The target was the endolytic peptidoglycan transglycosylase RlpA from Bradyrhizobium, a member of a family of enzymes that cleave the glycan strands of the bacterial cell wall.

Target sequence: MKTAATSAAILLFASCAANAESGLASYYRGIGRNGEMTCAHRHRAFGTMLTVSYRGRSIRCRVNDRGPFIRGRIIDVSTTAARALGILQHGVAHVVIQ

The site was built mostly from loops, with a few strand residues among them, and it mixed charged, polar and nonpolar side chains. Facing it was a helical minibinder of 93 residues.

Starting design: ESLEERIERLLRAVERLARRVGADEPYNEEYYEDEEGLSPEEERRLAVRILRASVRALRRALNRPGRSPEEEAEIAARVEKYAEALRELLRMR

The two are predicted to dock like this:
């Protein structure tokens, strides 16, 4: 934990989030089986399971691709994941990943 | 054109872009890079470095013996996606 936080409130926020990020998500058909929840990330290892949260909804996706390569975007999720998150109608949405 | 030839052509194009924008330095996937606070040009250079590393990883994956047809299809899909990403990065000048 970078902050070496001594406060319980900080521990609640940072307890599982060594590489937590927030930023814009978009979606694409994904690489993998139809209906699979997958994601693209710039540097997280393939096979990593990320939790993506948007407005009180969360999904888990398996990293199996690189990108996005567009400024400000931190993750692309498969169409199935985007549907479950409720972001299909928005194009891009601000999410937290962990 | 074979999948290998497509990957090599894509890699040459990304390498040329990397030289043009000053993104020659290797990208080490083992280190987390702080992407906050980057200028648009710094972010473009980072994206180019990551794309180059990703295309090199496709070449390594294609060279692995015993690939299944599913693995080859996944490589081909990534080639198409990374080619599109390159076109976008070229438009950003």
């Amino acid at each position: 934990m970078k902050t070496a936080a001594t406060s319980a409130a900080i521990l609640l926020f940072a307890s599982c989030a060594a590489n937590a990020e927030s930023g814009l998500a978009s979606y694409y058909r994904g690489i993998g089986r139809n209906g699979e929840m997958t994601c693209a990330h710039r540097h997280r290892a393939f096979g990593t399971m990320l939790t993506v949260s948007y407005r009180g909804r969360s999904i888990r996706c398996r990293v199996n691709d690189r990108g996005p390569f567009i400024r400000g975007r931190i993750i692309d999720v498969s169409t199935t994941a985007a549907r479950a998150l409720g972001i299909l109608q928005h194009g891009v949405a601000h999410v937290v990943i962990q | 054109e074979s999948l290998e030839e497509r990957i090599e052509r894509l890699l040459r194009a990304v390498e040329r872009l990397a030289r043009r924008v000053g993104a020659d330095e290797p990208y080490n996937e083992e280190y987390y890079e702080d992407e906050e606070g980057l200028s648009p040009e710094e972010e473009r250079r980072l994206a180019v470095r990551i794309l180059r590393a990703s295309v090199r990883a496709l070449r390594r994956a294609l060279n692995r013996p015993g690939r299944s047809p599913e693995e080859e299809a996944e490589i081909a899909a990534r080639v198409e996606k990374y080619a599109e990403a390159l076109r976008e990065l070229l438009r950003m000048r």

Helix 2 of the binder lay against the target's Arg42, Arg66, Phe69 and Arg71. Helix 3 ran past Tyr28, Ile31 and Asn64 to Phe69, and a binder loop approached Arg42, His43 and Arg66. Every structure and outcome described here was computed, and none was confirmed by experiment. Each variant carried one substitution and was compared with the working design, the best up to that point.

## R78K in helix 3

With R78K in place, the binder was predicted to bind the target better than the starting design did. Arg78 had rested against the target's Asp65, formed a salt bridge with it and donated a hydrogen bond to the backbone of Asn64. Lysine preserved all of this, while the binder's neighbouring Ala77 came into contact with the target's Gly30. The compact amino group may have let the helix settle closer than the broad guanidinium did, although the contacts did not establish a cause. This variant became the working design.

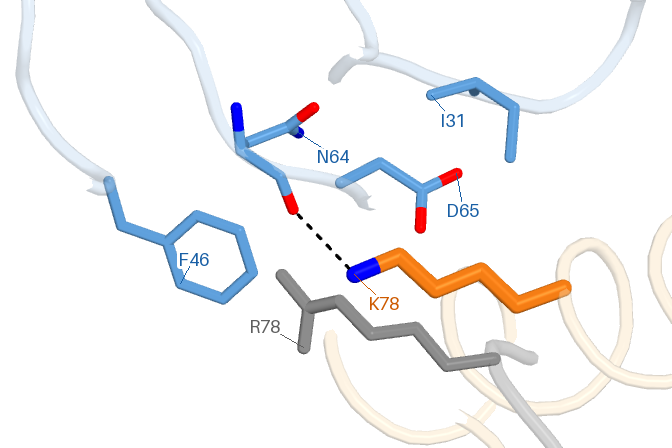
R78K is shown with the old side chain in gray, the new one in orange and the target's Ile31, Phe46, Asn64 and Asp65 in blue. Throughout, dashed lines are the polar contacts of just the one model drawn; the text counts only contacts that most of the models share.

## K81A in helix 3

K81A sent predicted binding sharply downward. Lys81, a helical turn beyond position 78, had leaned on the target's Tyr28, paired with both Asp65 and Asp76, and hydrogen-bonded to the backbone of Arg66. The alanine variant could not be placed reliably on the target. A methyl group has neither the reach nor the charge to serve those partners, which probably accounted for the loss, and Lys81 was retained.

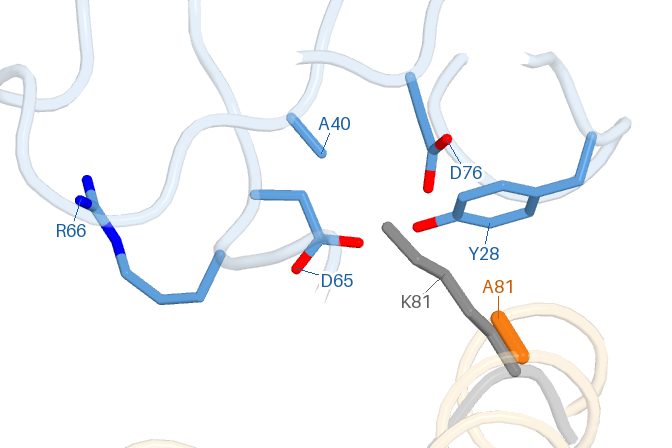
K81A is shown beside the target's Tyr28, Ala40, Asp65, Arg66 and Asp76.

## S54R in helix 2

Following S54R, the binder was expected to hold the target far less tightly. Ser54 had sat directly against the target's Arg66, and with arginine in its place no dependable model of the complex emerged. The substitution put a long, positive side chain where a small, neutral one had adjoined another arginine. Crowding, charge repulsion or both could have been responsible. The serine stayed.

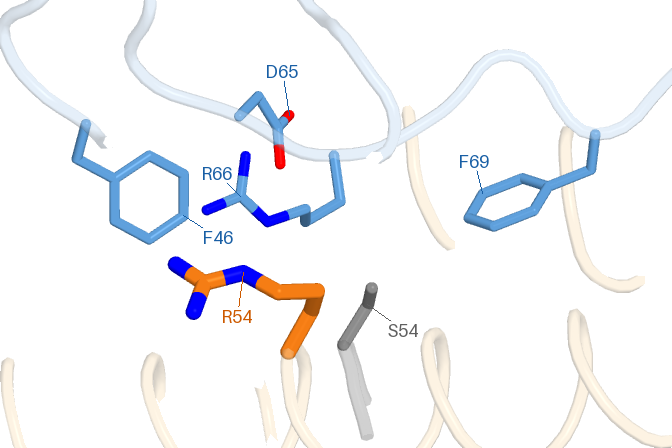
S54R is shown with the target's Phe46, Asp65, Arg66 and Phe69.

## K81G in helix 3

Against the working design, the K81G variant lost on predicted affinity. Glycine offered nothing to replace the lysine's ion pairs with the target's Asp65 and Asp76 or its hold on the Arg66 backbone, and the binder's position became uncertain. Glycine also tends to loosen helices, yet the decline was smaller than with helix-friendly alanine. The missing lysine was therefore the likelier common cause, and the substitution was dropped.

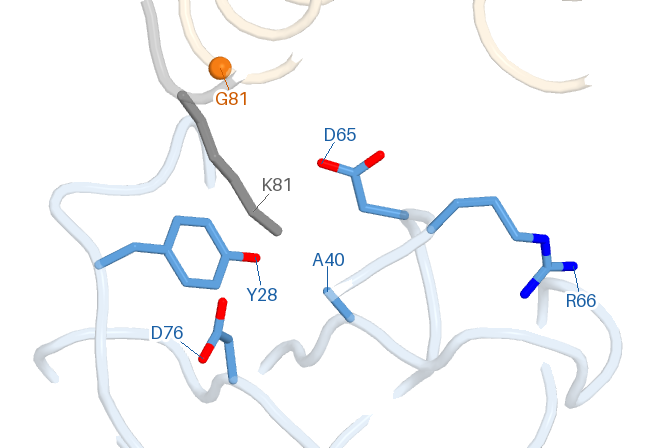
K81G is shown among the target's Tyr28, Ala40, Asp65, Arg66 and Asp76.

## K78M in helix 3

Making K78M brought computed binding down a long way, and the variant had no well-defined placement on the target. Methionine resembles lysine in being long and flexible, so in principle it could still have lain against the target's Asp65. It could not form the salt bridge or donate a hydrogen bond to the Asn64 backbone. The comparison suggested that shape alone was insufficient and that the charged tip mattered. Lys78 was kept.

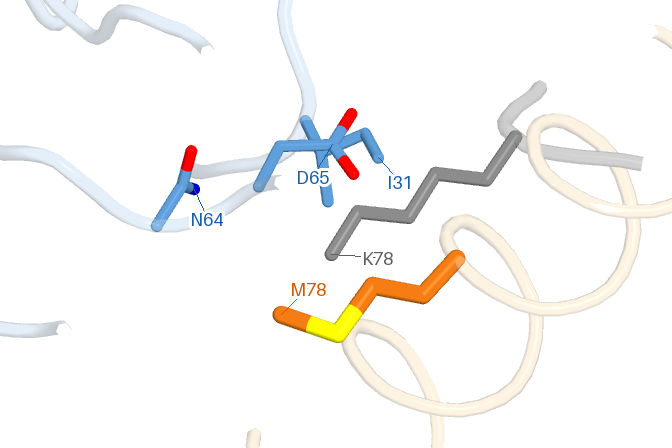
K78M is shown next to the target's Ile31, Asn64 and Asp65.

## K81I in helix 3

When K81I was put into the binder, its predicted affinity fell, and again no trustworthy arrangement of the complex was found. Isoleucine supplied hydrocarbon that might have met the target's Tyr28, but no partner for Asp65, Asp76 or the Arg66 backbone. With alanine, glycine and isoleucine all scoring below lysine, the position appeared to need a positive hydrogen-bond donor on a long tether. The working design was unchanged.

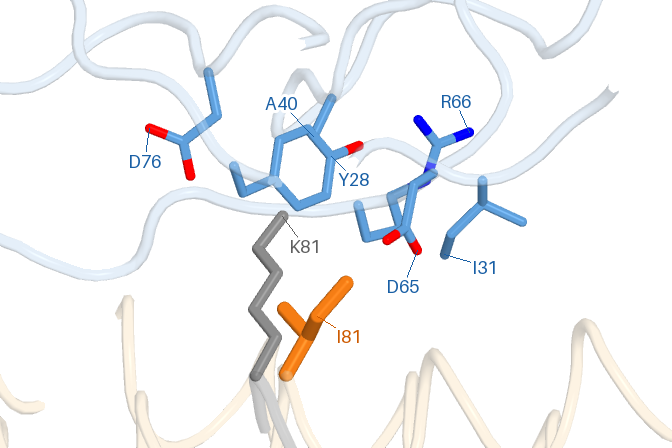
K81I is shown with the target's Tyr28, Ile31, Ala40, Asp65, Arg66 and Asp76.

## K78N in helix 3

With K78N in place, the binder was modelled as binding much worse, and its location on the target was left in doubt. Asparagine, unlike methionine, can donate hydrogen bonds, but it is short and uncharged. It could not reproduce the lysine's salt bridge with the target's Asp65 and probably fell short of the Asn64 backbone. Polarity alone seemed to serve no better than length alone, and the lysine remained.

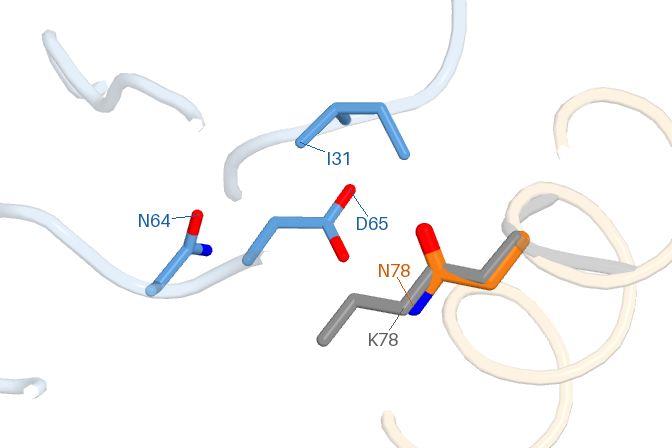
K78N is shown with the variant superimposed on the earlier design's pose, near the target's Ile31, Asn64 and Asp65.

## E74W in helix 3

For E74W, the predicted change in binding was steeply downward. In the working design, Glu74 had formed a salt bridge with the target's Arg33. The tryptophan variant gave no credible bound structure. It had both removed a negative charge and brought a large, rigid ring up to the target loop spanning Ile31 to Arg33, and either change might have done the damage. It was set aside.

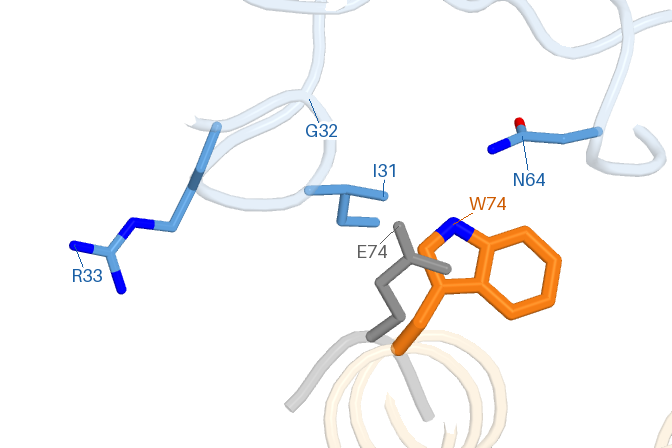
E74W is shown beside the target's Ile31, Gly32, Arg33 and Asn64.

## E29L in the binder loop

Following E29L, the binder was predicted to bind far more weakly. Glu29 had reached from the loop to form a salt bridge with the target's Arg66, and the leucine variant could not be docked with any certainty. Leucine cannot balance the charge of an arginine, so loss of that pairing was a reasonable explanation, although a change in the loop's shape could not be excluded. Glu29 was retained.

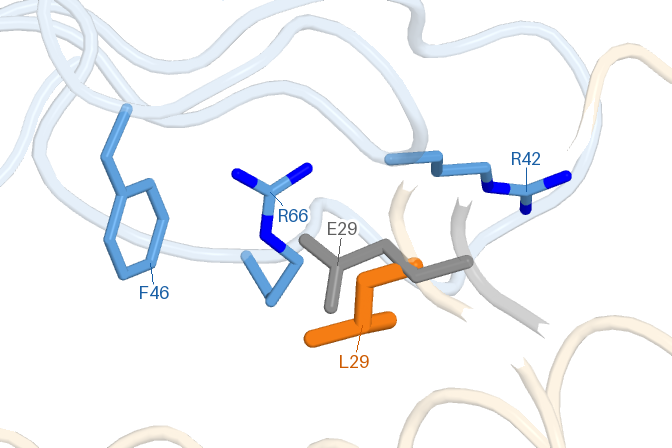
E29L is shown with the target's Arg42, Phe46 and Arg66.

## E8R in helix 1

The E8R variant roughly tied with the working design on predicted affinity. Neither the glutamate nor the arginine made lasting contact with the target. Even a full reversal of charge thus had little effect, presumably because the position lay away from the interface. The substitution was not carried forward.

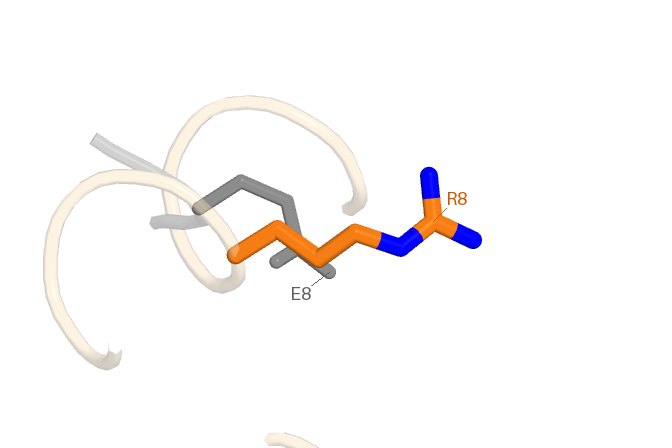
E8R is shown with no target residue near enough to be drawn.

## E70S in helix 3

Making E70S left computed binding about where it had been. Glu70 had only grazed the target's Arg33, and the shorter serine made no persistent contact at all. An acid near an arginine can look useful, but this fleeting encounter apparently contributed little. With nothing gained, the working design kept Glu70.

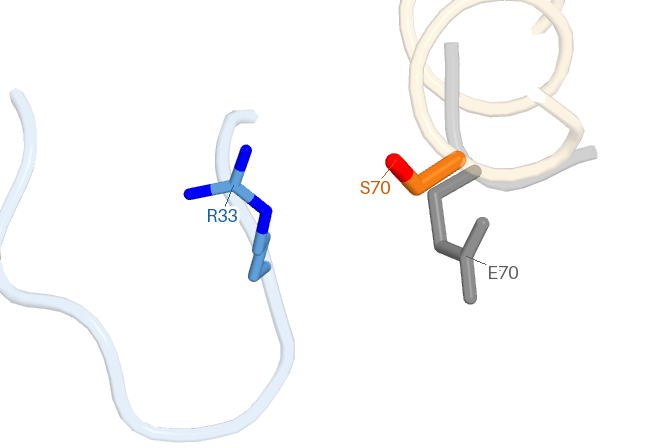
E70S is shown near the target's Arg33.

## A47F in helix 2

When A47F was put into the binder, predicted affinity rose greatly. Ala47 had only brushed the target's Arg42 and Phe69, whereas phenylalanine nestled against both and extended to Ile70. The ring seemed to fill space that the methyl group had left open, among partners that suited it: another aromatic ring, an aliphatic side chain and an arginine, whose stem and flat head both lie well against aromatics.

The binder's Lys78 lost its salt bridge to Asp65 in this model, though it still touched that residue and bonded to the Asn64 backbone. The added nonpolar contact evidently outweighed any cost. This variant, carrying R78K and A47F, became the working design.

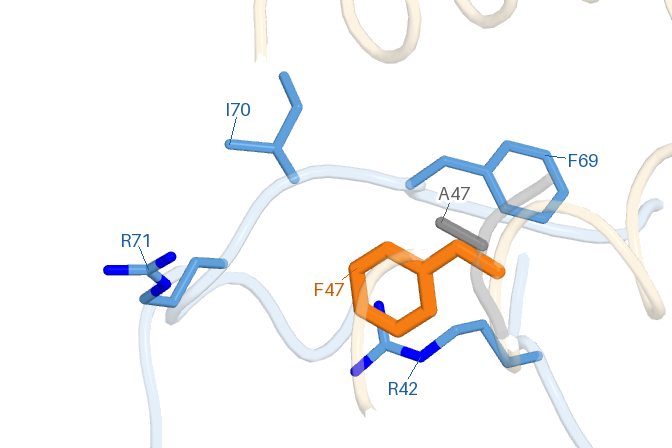
A47F is shown with the target's Arg42, Phe69, Ile70 and Arg71.

## L51K in helix 2

With L51K in place, the binder was expected to bind much worse. Leu51, a turn along from Phe47, had lain against the target's Phe69, and the lysine variant yielded no reliable complex. Replacing the branched hydrocarbon probably weakened the cover over that ring, while introducing a charge that was costly to bury and close to the target's Arg66. Leucine was kept.

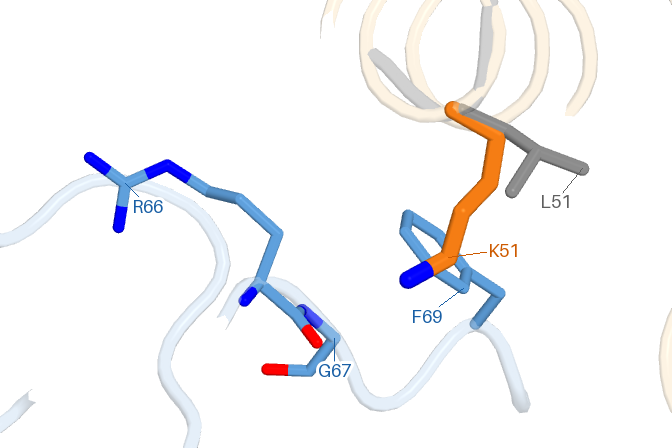
L51K is shown with the variant overlaid on the earlier design's pose, beside the target's Arg66, Gly67 and Phe69.

## E33Y in the binder loop

E33Y moved predicted binding in neither direction to any clear extent. Glu33 had made only glancing contact with the target's His43. Tyrosine settled against the histidine, and the binder's Tyr27 joined it there. Aromatic rings often pair well with histidine, but these added contacts brought no evident benefit, for reasons the contacts themselves did not reveal. The substitution was not adopted.

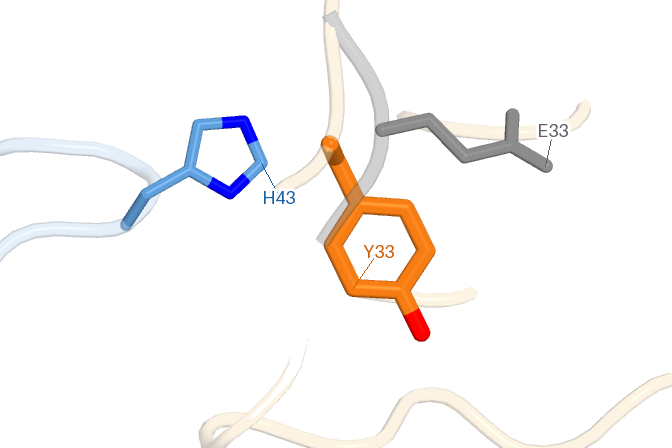
E33Y is shown next to the target's His43.

## E74D in helix 3

Following E74D, the binder was predicted to bind about as tightly as the working design. By this stage Glu74 was resting on the target's Ile31 and no longer paired with Arg33. Aspartate traded that contact for a hydrogen bond to the backbone of Gly32. Set beside the tryptophan result, this suggested that the position accepted an acid of either length, without settling whether charge or modest size mattered more. Glu74 stayed.

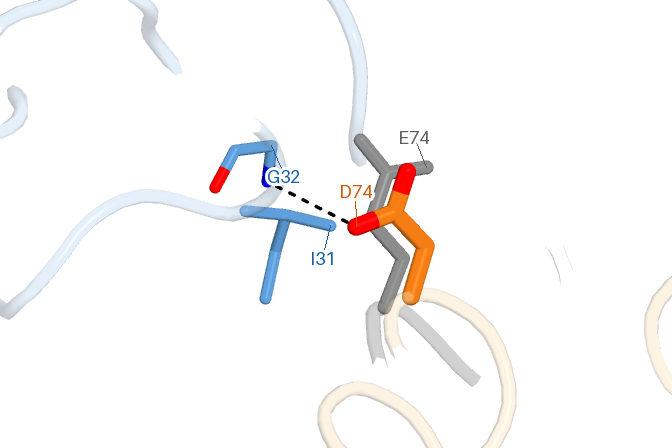
E74D is shown with the target's Ile31 and Gly32.

## Y82I in helix 3

Against the working design, the Y82I variant lost heavily on predicted affinity. Tyr82 had hydrogen-bonded to the target's Asp65, while isoleucine, shorter and without a hydroxyl, made no sustained contact with the target. The adjacent Lys81 of the binder also lost its hydrogen bond to the Arg66 backbone. The tyrosine therefore appeared both to engage the target and to help hold its neighbour in position, and it was retained.

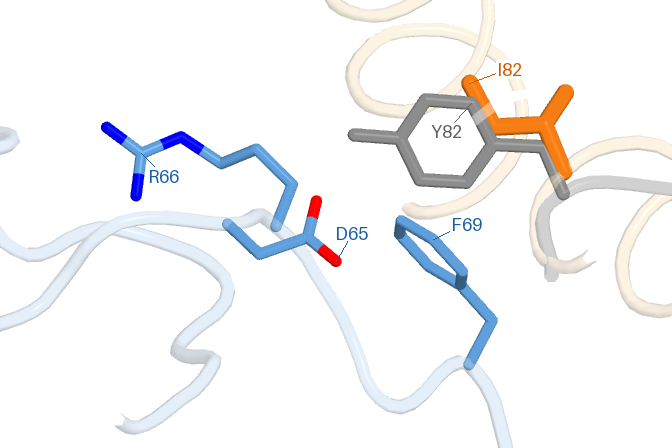
Y82I is shown beside the target's Asp65, Arg66 and Phe69.

## D34G in the binder loop

Making D34G left modelled binding essentially level. Neither aspartate nor glycine engaged the target steadily. Elsewhere, the binder's Glu35 lost a hydrogen bond to the target's His43, and its Pro40 lost contact with Arg71. Glycine may have let the loop shift, and those contacts seemed to be dispensable in this setting. The working design was unchanged.

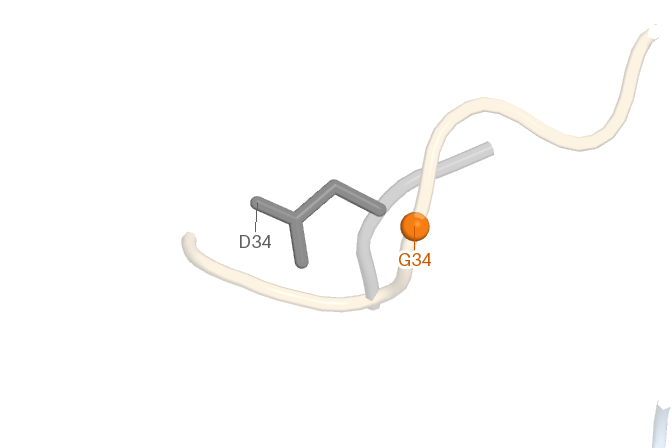
D34G is shown with no target residue within drawing range.

## Y32K in the binder loop

When Y32K was put into the binder, predicted affinity held roughly steady. Tyr32 had lain against the target's His43. Lysine gave up that contact and sat near the like charge of the target's Arg44, while the binder's Glu35 came to rest on His43. That rearrangement may have compensated, or the region may simply have contributed little. The substitution was not taken forward.

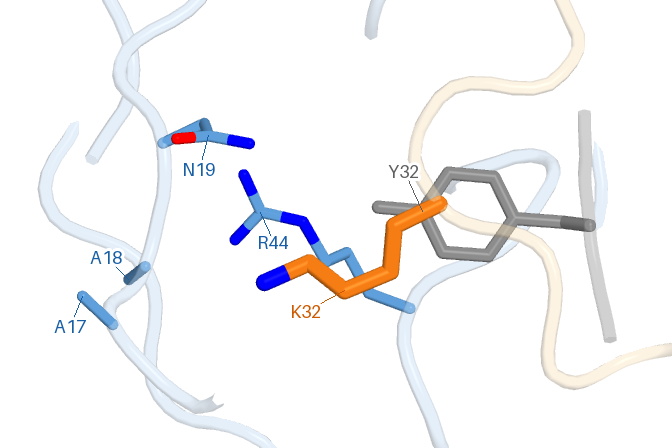
Y32K is shown with the old binder superimposed on the new pose, near the target's Ala17, Ala18, Asn19 and Arg44.

## K78N in helix 3 with Phe47 present

With K78N made in the design that now carried Phe47, the binder was predicted to bind far worse. Lys78 had been touching the target's Asp65 and hydrogen-bonding to the Asn64 backbone. The variant adopted a different pose, in which Asn78 met the target's Ile70 and hydrogen-bonded to Arg73. Since the lysine's salt bridge was already absent, its reach to the backbone and its charge near Asp65 probably still helped to fix the binder's orientation. Lys78 was kept.

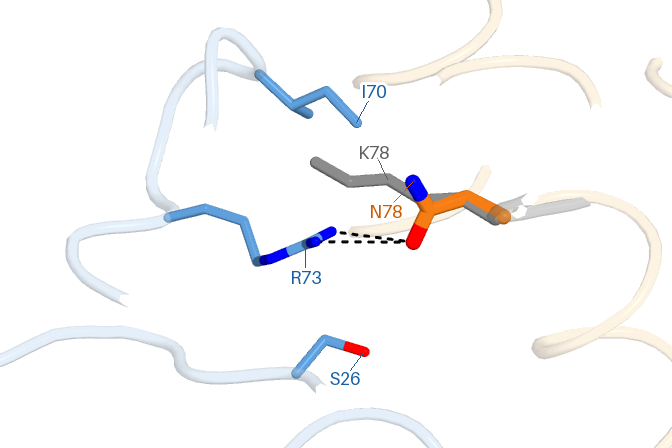
K78N is shown with the old binder overlaid on the new pose, beside the target's Ser26, Ile70 and Arg73.

## What the predictions favored

The best design overall combined R78K and A47F. Its predicted binding was far better than that of the starting design, and its interface was modelled with confidence.

Final design: ESLEERIERLLRAVERLARRVGADEPYNEEYYEDEEGLSPEEERRLFVRILRASVRALRRALNRPGRSPEEEAEIAAKVEKYAEALRELLRMR

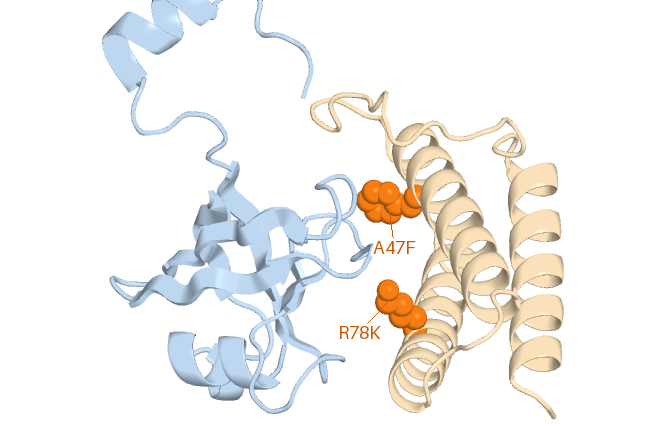
The whole final complex is shown with the target in pale blue, the binder in pale orange and the side chains changed by R78K and A47F as orange spheres.

The predictions favored a binder that covered the nonpolar patch around the target's Phe69 and supplied long hydrogen-bond donors to the stretch from Asn64 to Arg66. On helix 2, this meant a large aromatic side chain at position 47 and a hydrophobic leucine at 51, with Ile50 and helix 3's Ala85 completing the cover. On helix 3, it meant lysines at 78 and 81 and tyrosine at 82, gathered around the target's Asp65. Lysine was preferred to arginine at 78.

Near the target's Arg66, the models preferred a small serine at binder position 54 and an acid at 29, although the Glu29 salt bridge was not among the final design's contacts. Either acid served at 74. The changes to avoid were uncharged replacements for the lysines at 78 and 81, loss of Tyr82, a positive side chain at 51 or 54, leucine at 29 and a bulky ring at 74. Binder positions 8, 32, 33, 34 and 70 tolerated the substitutions tried but offered no predicted gain.